# Mutating a minibinder against a Nostoc pentapeptide repeat protein

Our target is a pentapeptide repeat-containing protein from Nostoc piscinale: MKLPGVNLYRANLQGVNFSFADLSDVNLSEANLQKANLGYADLNNANLLGANLQNANLRGTRLNNANLRGINLENLDISSSRLNKADLSGTNLRNANLSFAELDNADLRGADLRNANLNYASLRNIKTDEKTNFEGAKIKNTSW

Our starting binder is: ETKEEREESITEIRLHIVDVLMLKLKDNEITVEEAIEQYKKRRDELADEATEEQLKLFEKDYQENLELFRQAKANQ

Predicted starting complex, target first:
């Protein structure tokens, strides 16, 4: 499915199957994506500010340059995803699976990564501040 | 490296192999048949390091991943 650049502001997309979809440049701000399958989708440059992603699948999702500021990603499977240059400032990433994720140049200021799985993730040139919290994170073979 | 850390790493690598192949299928870099062949090859490369329990998981996952590979091409 190809919907690049579509405006889905505040759309109700609960449980939608967008696996493998081209959603590059879409506006999903404040959308309800609970239980959505976004696995292997292209969400590069997407606006997800205020979106509800609880129980969504983000495995292998491309999110380069996406705006994810302040959203709740706790406990989600985001493994193998590409989040280079994404705005993840202020996000809740507690217990998230980010193994093999690419986060180079991402903004993680204020992000909570406690107990996240960052094994094999790439975190080169990330932005952090004194609120960024990696306590308990798994970091086997993590690149910094 | 503890035994538990090694087993966790093998599991994570196995699952990542699937993710890599799915993305290659999405990008039309490989066919379904090529994805199956590459999956088997990587499974065999890890077999010497895997426990008997992990090898049973590989077989279970193989059947599920075969269906996923077919679905990935059908969605194009």
């Amino acid at each position: 499915m190809k919907l690049p650049g579509v405006n889905l502001y505040r759309a109700n997309l609960q449980g939608v199957n967008f696996s493998f979809a081209d959603l590059s440049d879409v506006n999903l701000s404040e959308a309800n994506l609970q239980k959505a399958n976004l696995g292997y989708a292209d969400l590069n440059n997407a606006n997800l500010l205020g979106a509800n992603l609880q129980n969504a699948n983000l495995r292998g999702t491309r999110l380069n340059n996406a705006n994810l500021r302040g959203i709740n990603l706790e406990n989600l499977d985001i493994s193998s995803s590409r989040l280079n240059k994404a705005d993840l400032s202020g996000t809740n990433l507690r217990n998230a699976n980010l193994s093999f994720a690419e986060l180079d140049n991402a903004d993680l200021r204020g992000a909570d990564l406690r107990n996240a799985n960052l094994n094999y993730a790439s975190l080169r040139n990330i932005k952090t501040d004194e609120k960024t919290n990696f306590e308990g994170a798994k970091i086997k073979n993590t690149s910094w | 490296e503890t035994k538990e850390e090694r087993e966790e790493s093998i599991t994570e690598i196995r699952l990542h192999i699937v993710d890599v192949l799915m993305l290659k299928l999405k990008d039309n870099e490989i066919t379904v048949e090529e994805a199956i062949e590459q999956y088997k090859k990587r499974r065999d490369e890890l077999a010497d390091e895997a426990t008997e329990e992990q090898l049973k998981l590989f077989e279970k996952d193989y059947q599920e991943n075969l269906e996923l590979f077919r679905q990935a091409k059908a969605n194009q």

Every structure here is predicted, and every effect on binding is computed from those models rather than measured.

1. We begin with K26Q. Binder K26, on helix 1, hydrogen-bonds to the backbone of target F20 and Y40 and rests against F20. Seemingly, the mutant's predicted affinity is lower than that of the starting design, which remains our incumbent. Glutamine keeps the bond to Y40 but lets go of F20, and new contacts with target R62 and R82 apparently don't compensate.

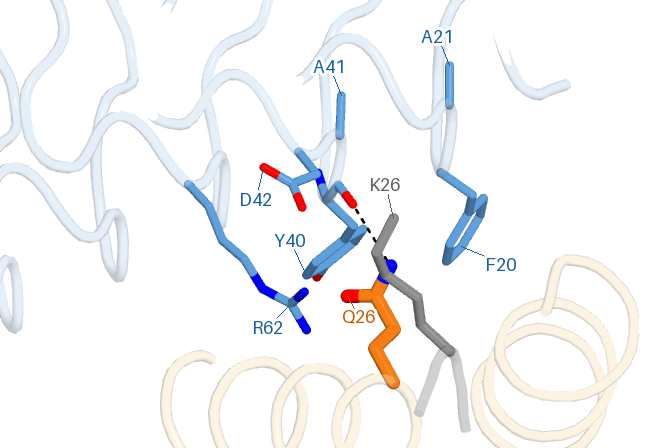
K26Q near target F20 and Y40, with the old side chain gray, the new one orange and target residues blue. Throughout, dashed lines are the polar contacts of just the one model drawn; the description keeps to bonds found in a majority of the models.

2. Next, E8G removes a helix 1 glutamate that forms a salt bridge with target K138. I'd call it a loser for predicted binding. Glycine makes no lasting contact, so the missing charge pair is the likely cause, and glycine may also loosen the helix.

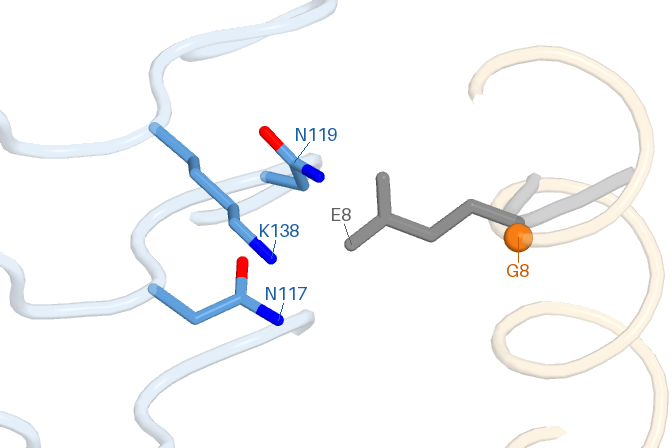
E8G beside target N117, N119 and K138.

3. V18I enlarges a helix 1 valine that only grazes target Y40 and R59. Applied to this binder, it is predicted to be roughly neutral, and we keep valine. Isoleucine skims the same residues, so its extra carbon seems to add little.

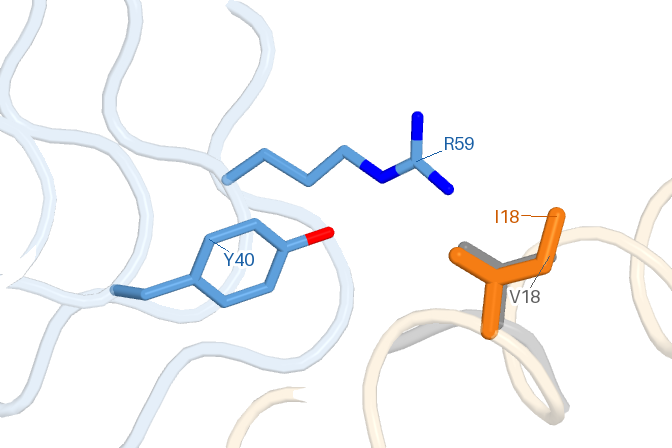
V18I near target Y40 and R59.

4. E12I replaces a helix 1 glutamate that hydrogen-bonds to target N117 and N119. Benchmarked against the incumbent, the mutant ranks higher for predicted binding and takes over. Isoleucine lies against target F100 and Y120, binder I13 and S9 also settle onto those rings, and binder E8 picks up a bond to target N117. This aromatic patch probably prefers a nonpolar partner to a charge.

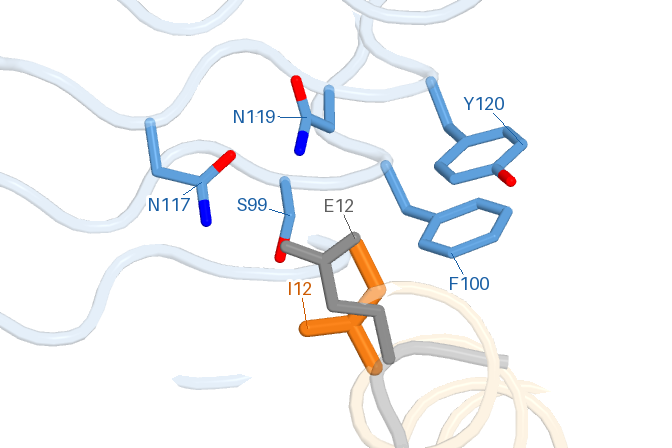
E12I among target F100, N117, N119 and Y120.

5. Now consider L23I, at a helix 1 leucine that leans on target Y40. It is likely a setback for modelled binding. Isoleucine merely brushes Y40 and its surroundings. It branches closer to the backbone than leucine does, which may keep it from fitting against the ring.

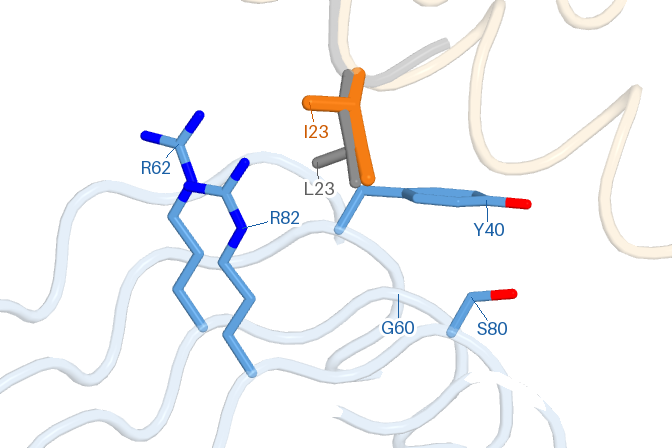
L23I near target Y40, G60, R62 and S80.

6. D19E lengthens a helix 1 aspartate that hydrogen-bonds to target Y40 and S80, forms a salt bridge with target R59, and nestles against them all. D19E versus the incumbent: predicted to be far weaker. The mutant has no reliable placement on the target, so we can't read new contacts. Since the charge is unchanged, I suspect this site needs aspartate's short reach.

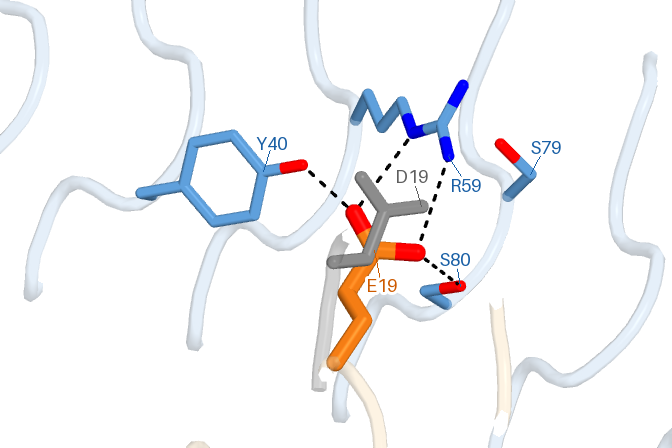
D19E among target Y40, R59, S79 and S80.

7. With E5S, we change a helix 1 glutamate that makes only glancing contact with target K140. The mutant's computed affinity appears much lower than the incumbent's. Serine grazes K140 too, and the contacts don't explain the drop.

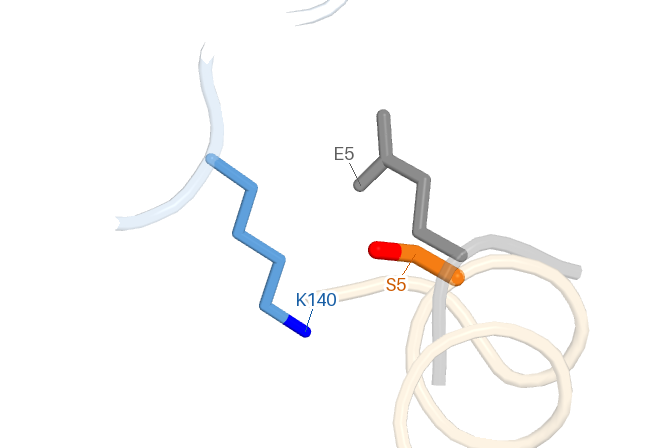
E5S beside target K140.

8. E1K reverses the charge in the binder's opening loop, where glutamate forms a salt bridge with target K140. I'd call this a heavy loser for predicted binding. No trustworthy bound arrangement emerges, perhaps because an attraction has become a repulsion between lysines.

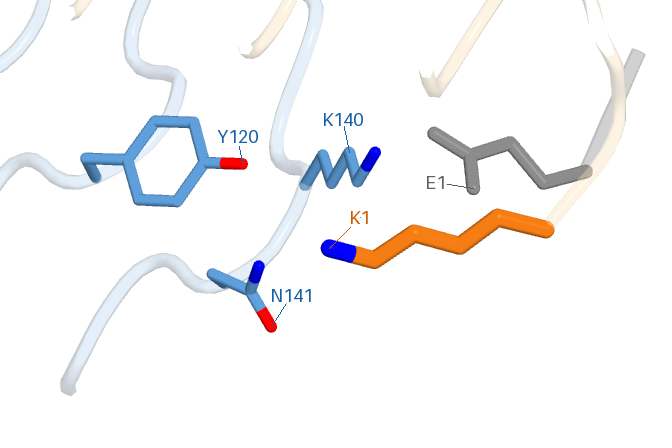
E1K laid onto the earlier design's pose, near target Y120, K140 and N141.

9. D27G takes away the helix 1 aspartate that pairs with the positive charge of target R62. In this binder, it is predicted to be strongly detrimental. Glycine holds nothing on the target, and as at position 8, a lost salt bridge and a more flexible backbone could both contribute.

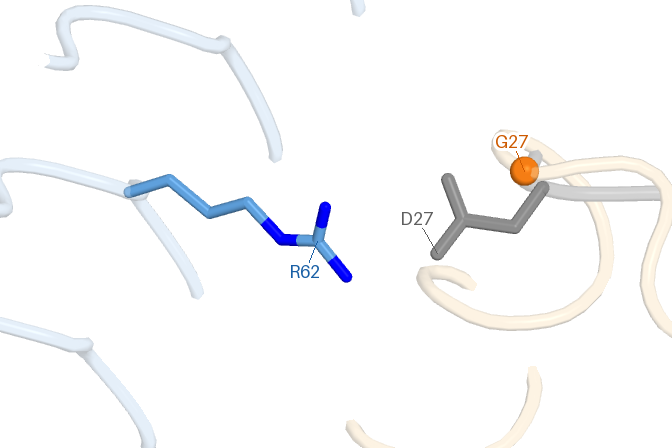
D27G beside target R62.

10. L68Q takes us to helix 3, where the leucine has no persistent target contact. Set against the incumbent, the mutant ranks far higher for predicted binding, so L68Q joins E12I. Glutamine hydrogen-bonds to target S19, binder D61 gains a salt bridge with target R59, and binder K26 engages target F20 and Y40 more fully. The amide plausibly anchors helix 3 to a polar spot that leucine cannot use.

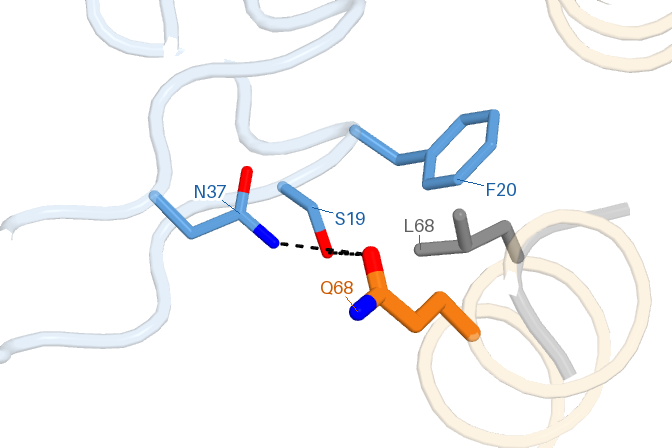
L68Q near target S19, F20 and N37, with the old binder laid onto the new pose.

11. D19I returns to the aspartate held among target Y40, R59 and S80. By prediction, it is likely a major setback. Again the binder finds no dependable placement. Isoleucine can supply neither the side-chain hydrogen bonds nor the salt bridge, and together with D19E, this suggests that both chemistry and length matter here.

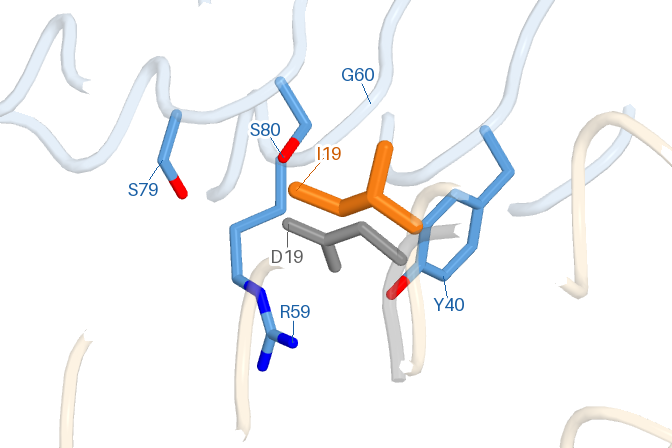
D19I laid onto the earlier design's pose, near target Y40, R59 and S80.

12. Q68I swaps out the glutamine that hydrogen-bonds to target S19. Against the incumbent: much weaker in the model. Isoleucine finds no stable partner, and helix 3 also loses the contacts of binder D61 with target R59 and binder N65 with target Y40. Leucine and isoleucine both trail glutamine, which points to the value of its polar tip.

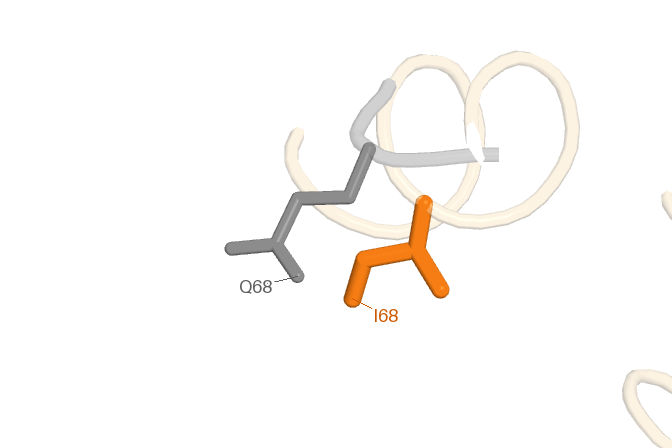
Q68I with the old binder laid onto the new pose, and no target residue near enough to draw.

13. M22Y puts a ring in place of the helix 1 methionine lying against target F20 and Y40. Predicted affinity seems to fall far below the incumbent's. Tyrosine makes no lasting contact, and the binder shifts, breaking its E8 salt bridge to target K138 and its L15 backbone bond to target R59. A rigid ring probably can't fit where flexible methionine does.

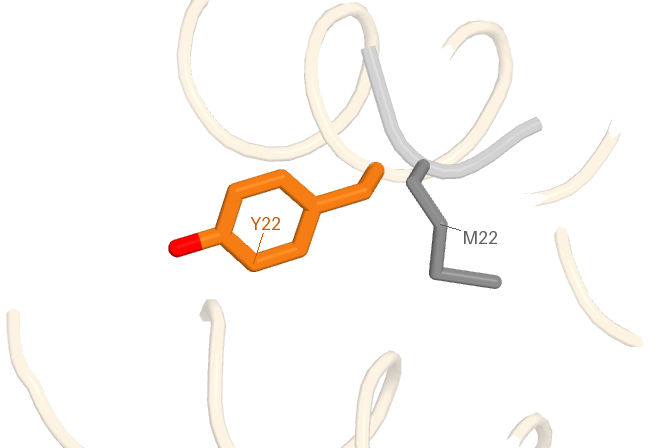
M22Y with the old binder laid onto the new pose, and no target residue within drawing range.

14. K26L revisits the lysine, which now both rests on target F20 and Y40 and bonds to their backbone. I'd call it a loser for predicted binding, by a wide margin. Leucine touches both residues and target R62, but the hydrogen bonds vanish, the binder moves, and its E8 parts from target K138. Nonpolar contact alone appears insufficient here.

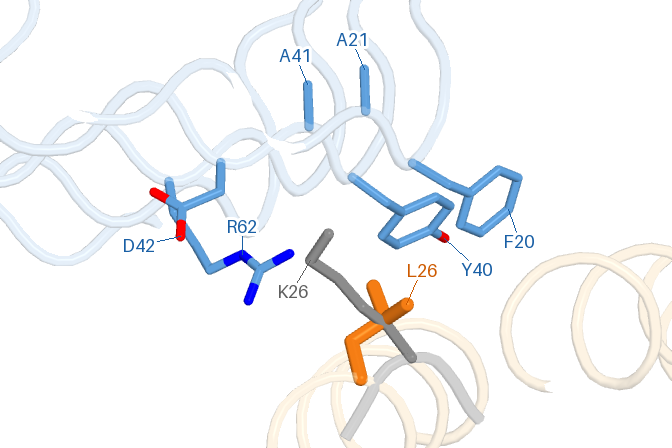
K26L near target F20, Y40 and R62.

15. This mutant combines L23I and F69I. Binder L23 sits against target Y40 and G60, while F69, on helix 3, meets target F20. Applied together, the mutations are predicted to be highly detrimental. I23 only skims the surface, I69 loses touch, and binder D61, N65 and Q68 give up their contacts. L23I alone hurts an earlier incumbent, and losing the F69 ring may add to that, but we can't apportion the damage.

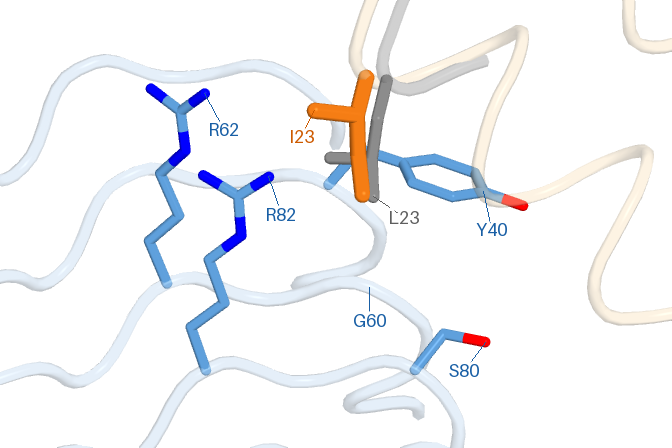
L23I in the double mutant, near target Y40, G60 and R62.

16. I12R brings a charge to the isoleucine now resting on target S99 and F100. Benchmarked against the incumbent, it ranks lower for computed binding. Arginine just brushes target N97, S99 and F100. With both glutamate and arginine behind isoleucine, this position seems to favor compact nonpolar packing over either charge.

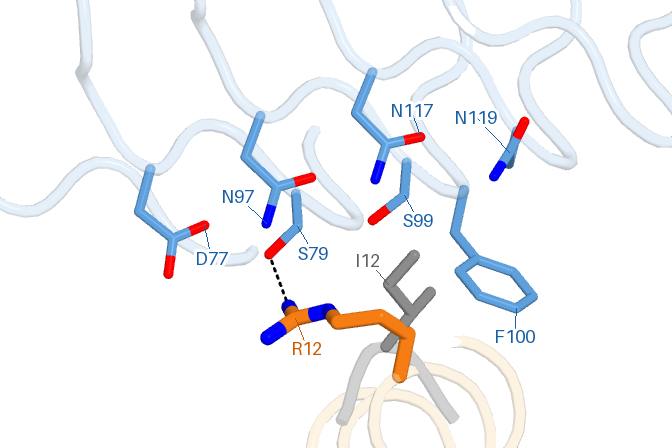
I12R near target N97, S99 and F100.

17. N65L changes a helix 3 asparagine that lies against target Y40. It is likely a large setback for predicted binding. Leucine still touches Y40, but binder Q68 loses its bond to target S19. The cost may therefore be indirect, through a disturbance one helical turn away.

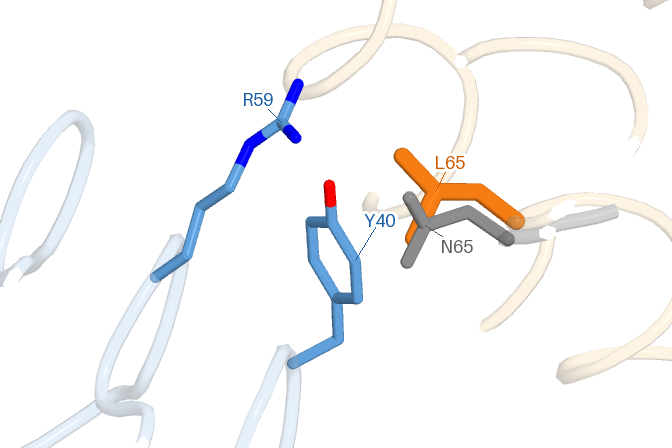
N65L beside target Y40 and R59.

18. S9M and I36T come together. Binder S9, on helix 1, grazes target K140, while I36, on helix 2, has no regular target contact. The pair versus the incumbent: predicted to be stronger, and both are kept. Methionine lies across target Y120 and K140, T36 remains unengaged, and binder D19 adds a hydrogen bond to target S79. Methionine's longer nonpolar reach is a plausible contributor, but neither mutation is tested alone.

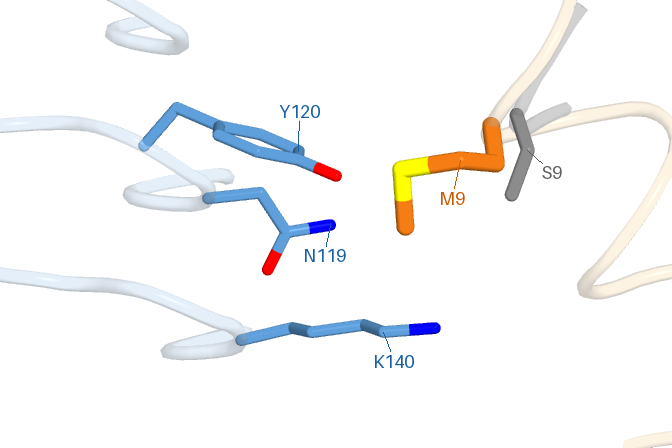
S9M near target N119, Y120 and K140.

19. K26Y replaces the lysine that bonds to the backbone of target F20 and Y40 and presses against both, as well as target R62. Seemingly, predicted affinity is lower than the incumbent's. Tyrosine contacts target F20, D42 and R62 without those bonds, and binder D19 loses its bond to target S79. Like glutamine and leucine, it probably can't match lysine's combination of a long nonpolar stem and a hydrogen-bonding tip.

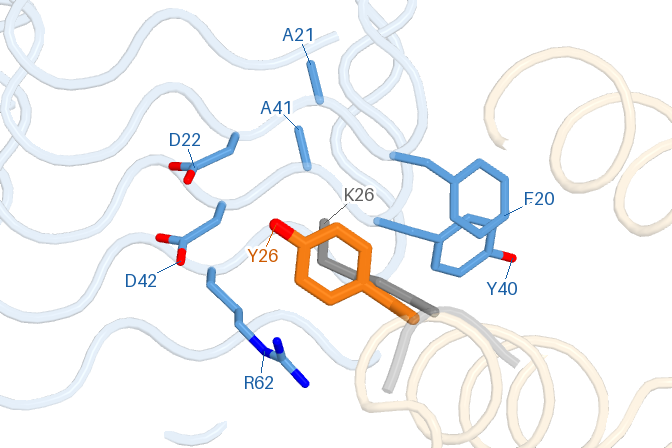
K26Y near target F20, Y40, D42 and R62.

The best design carries S9M, E12I, I36T and L68Q, has a confidently modelled interface, and is predicted to bind far better than the start: ETKEEREEMITIIRLHIVDVLMLKLKDNEITVEEATEQYKKRRDELADEATEEQLKLFEKDYQENLEQFRQAKANQ

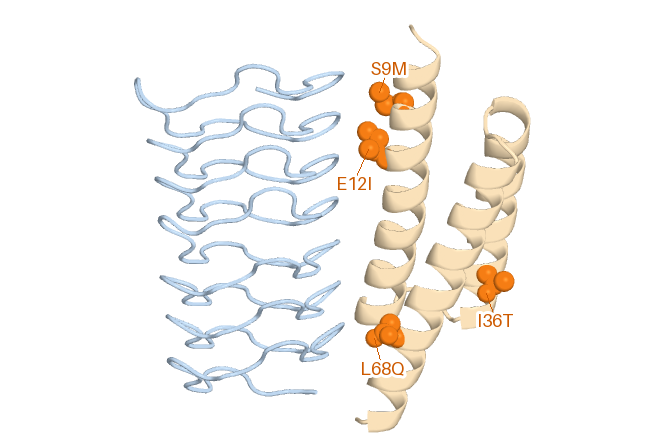
The whole final complex, with the target pale blue, the binder pale orange and the side chains that differ from the start as orange spheres.

So what does this target want? At the center of helix 1, the predictions favor a short acid, D19, bonded to target Y40, R59, S79 and S80. Binder L15 and H16 add hydrogen bonds nearby, though neither is tested. Around target F20 and Y40, the models prefer flexible methionine at binder position 22, leucine at 23, and lysine at 26 to reach the target backbone. Near target F100 and Y120, they favor nonpolar isoleucine at 12 and possibly methionine at 9, which is only seen alongside T36.

The predictions also favor keeping the binder's acids at 1, 5, 8 and 27, with E8 and D27 paired to target K138 and R62. On helix 3, they favor glutamine at 68, which in the final model bonds to target N17 and S19, supported by binder N65 on target Y40, F69 on target F20 and D61 on target R59.

What they advise against is glycine in place of a salt bridge, a longer or nonpolar residue at 19, a charge at 12, a bulky ring at 22, isoleucine at 23, and nonpolar replacements at 26, 65 or 68.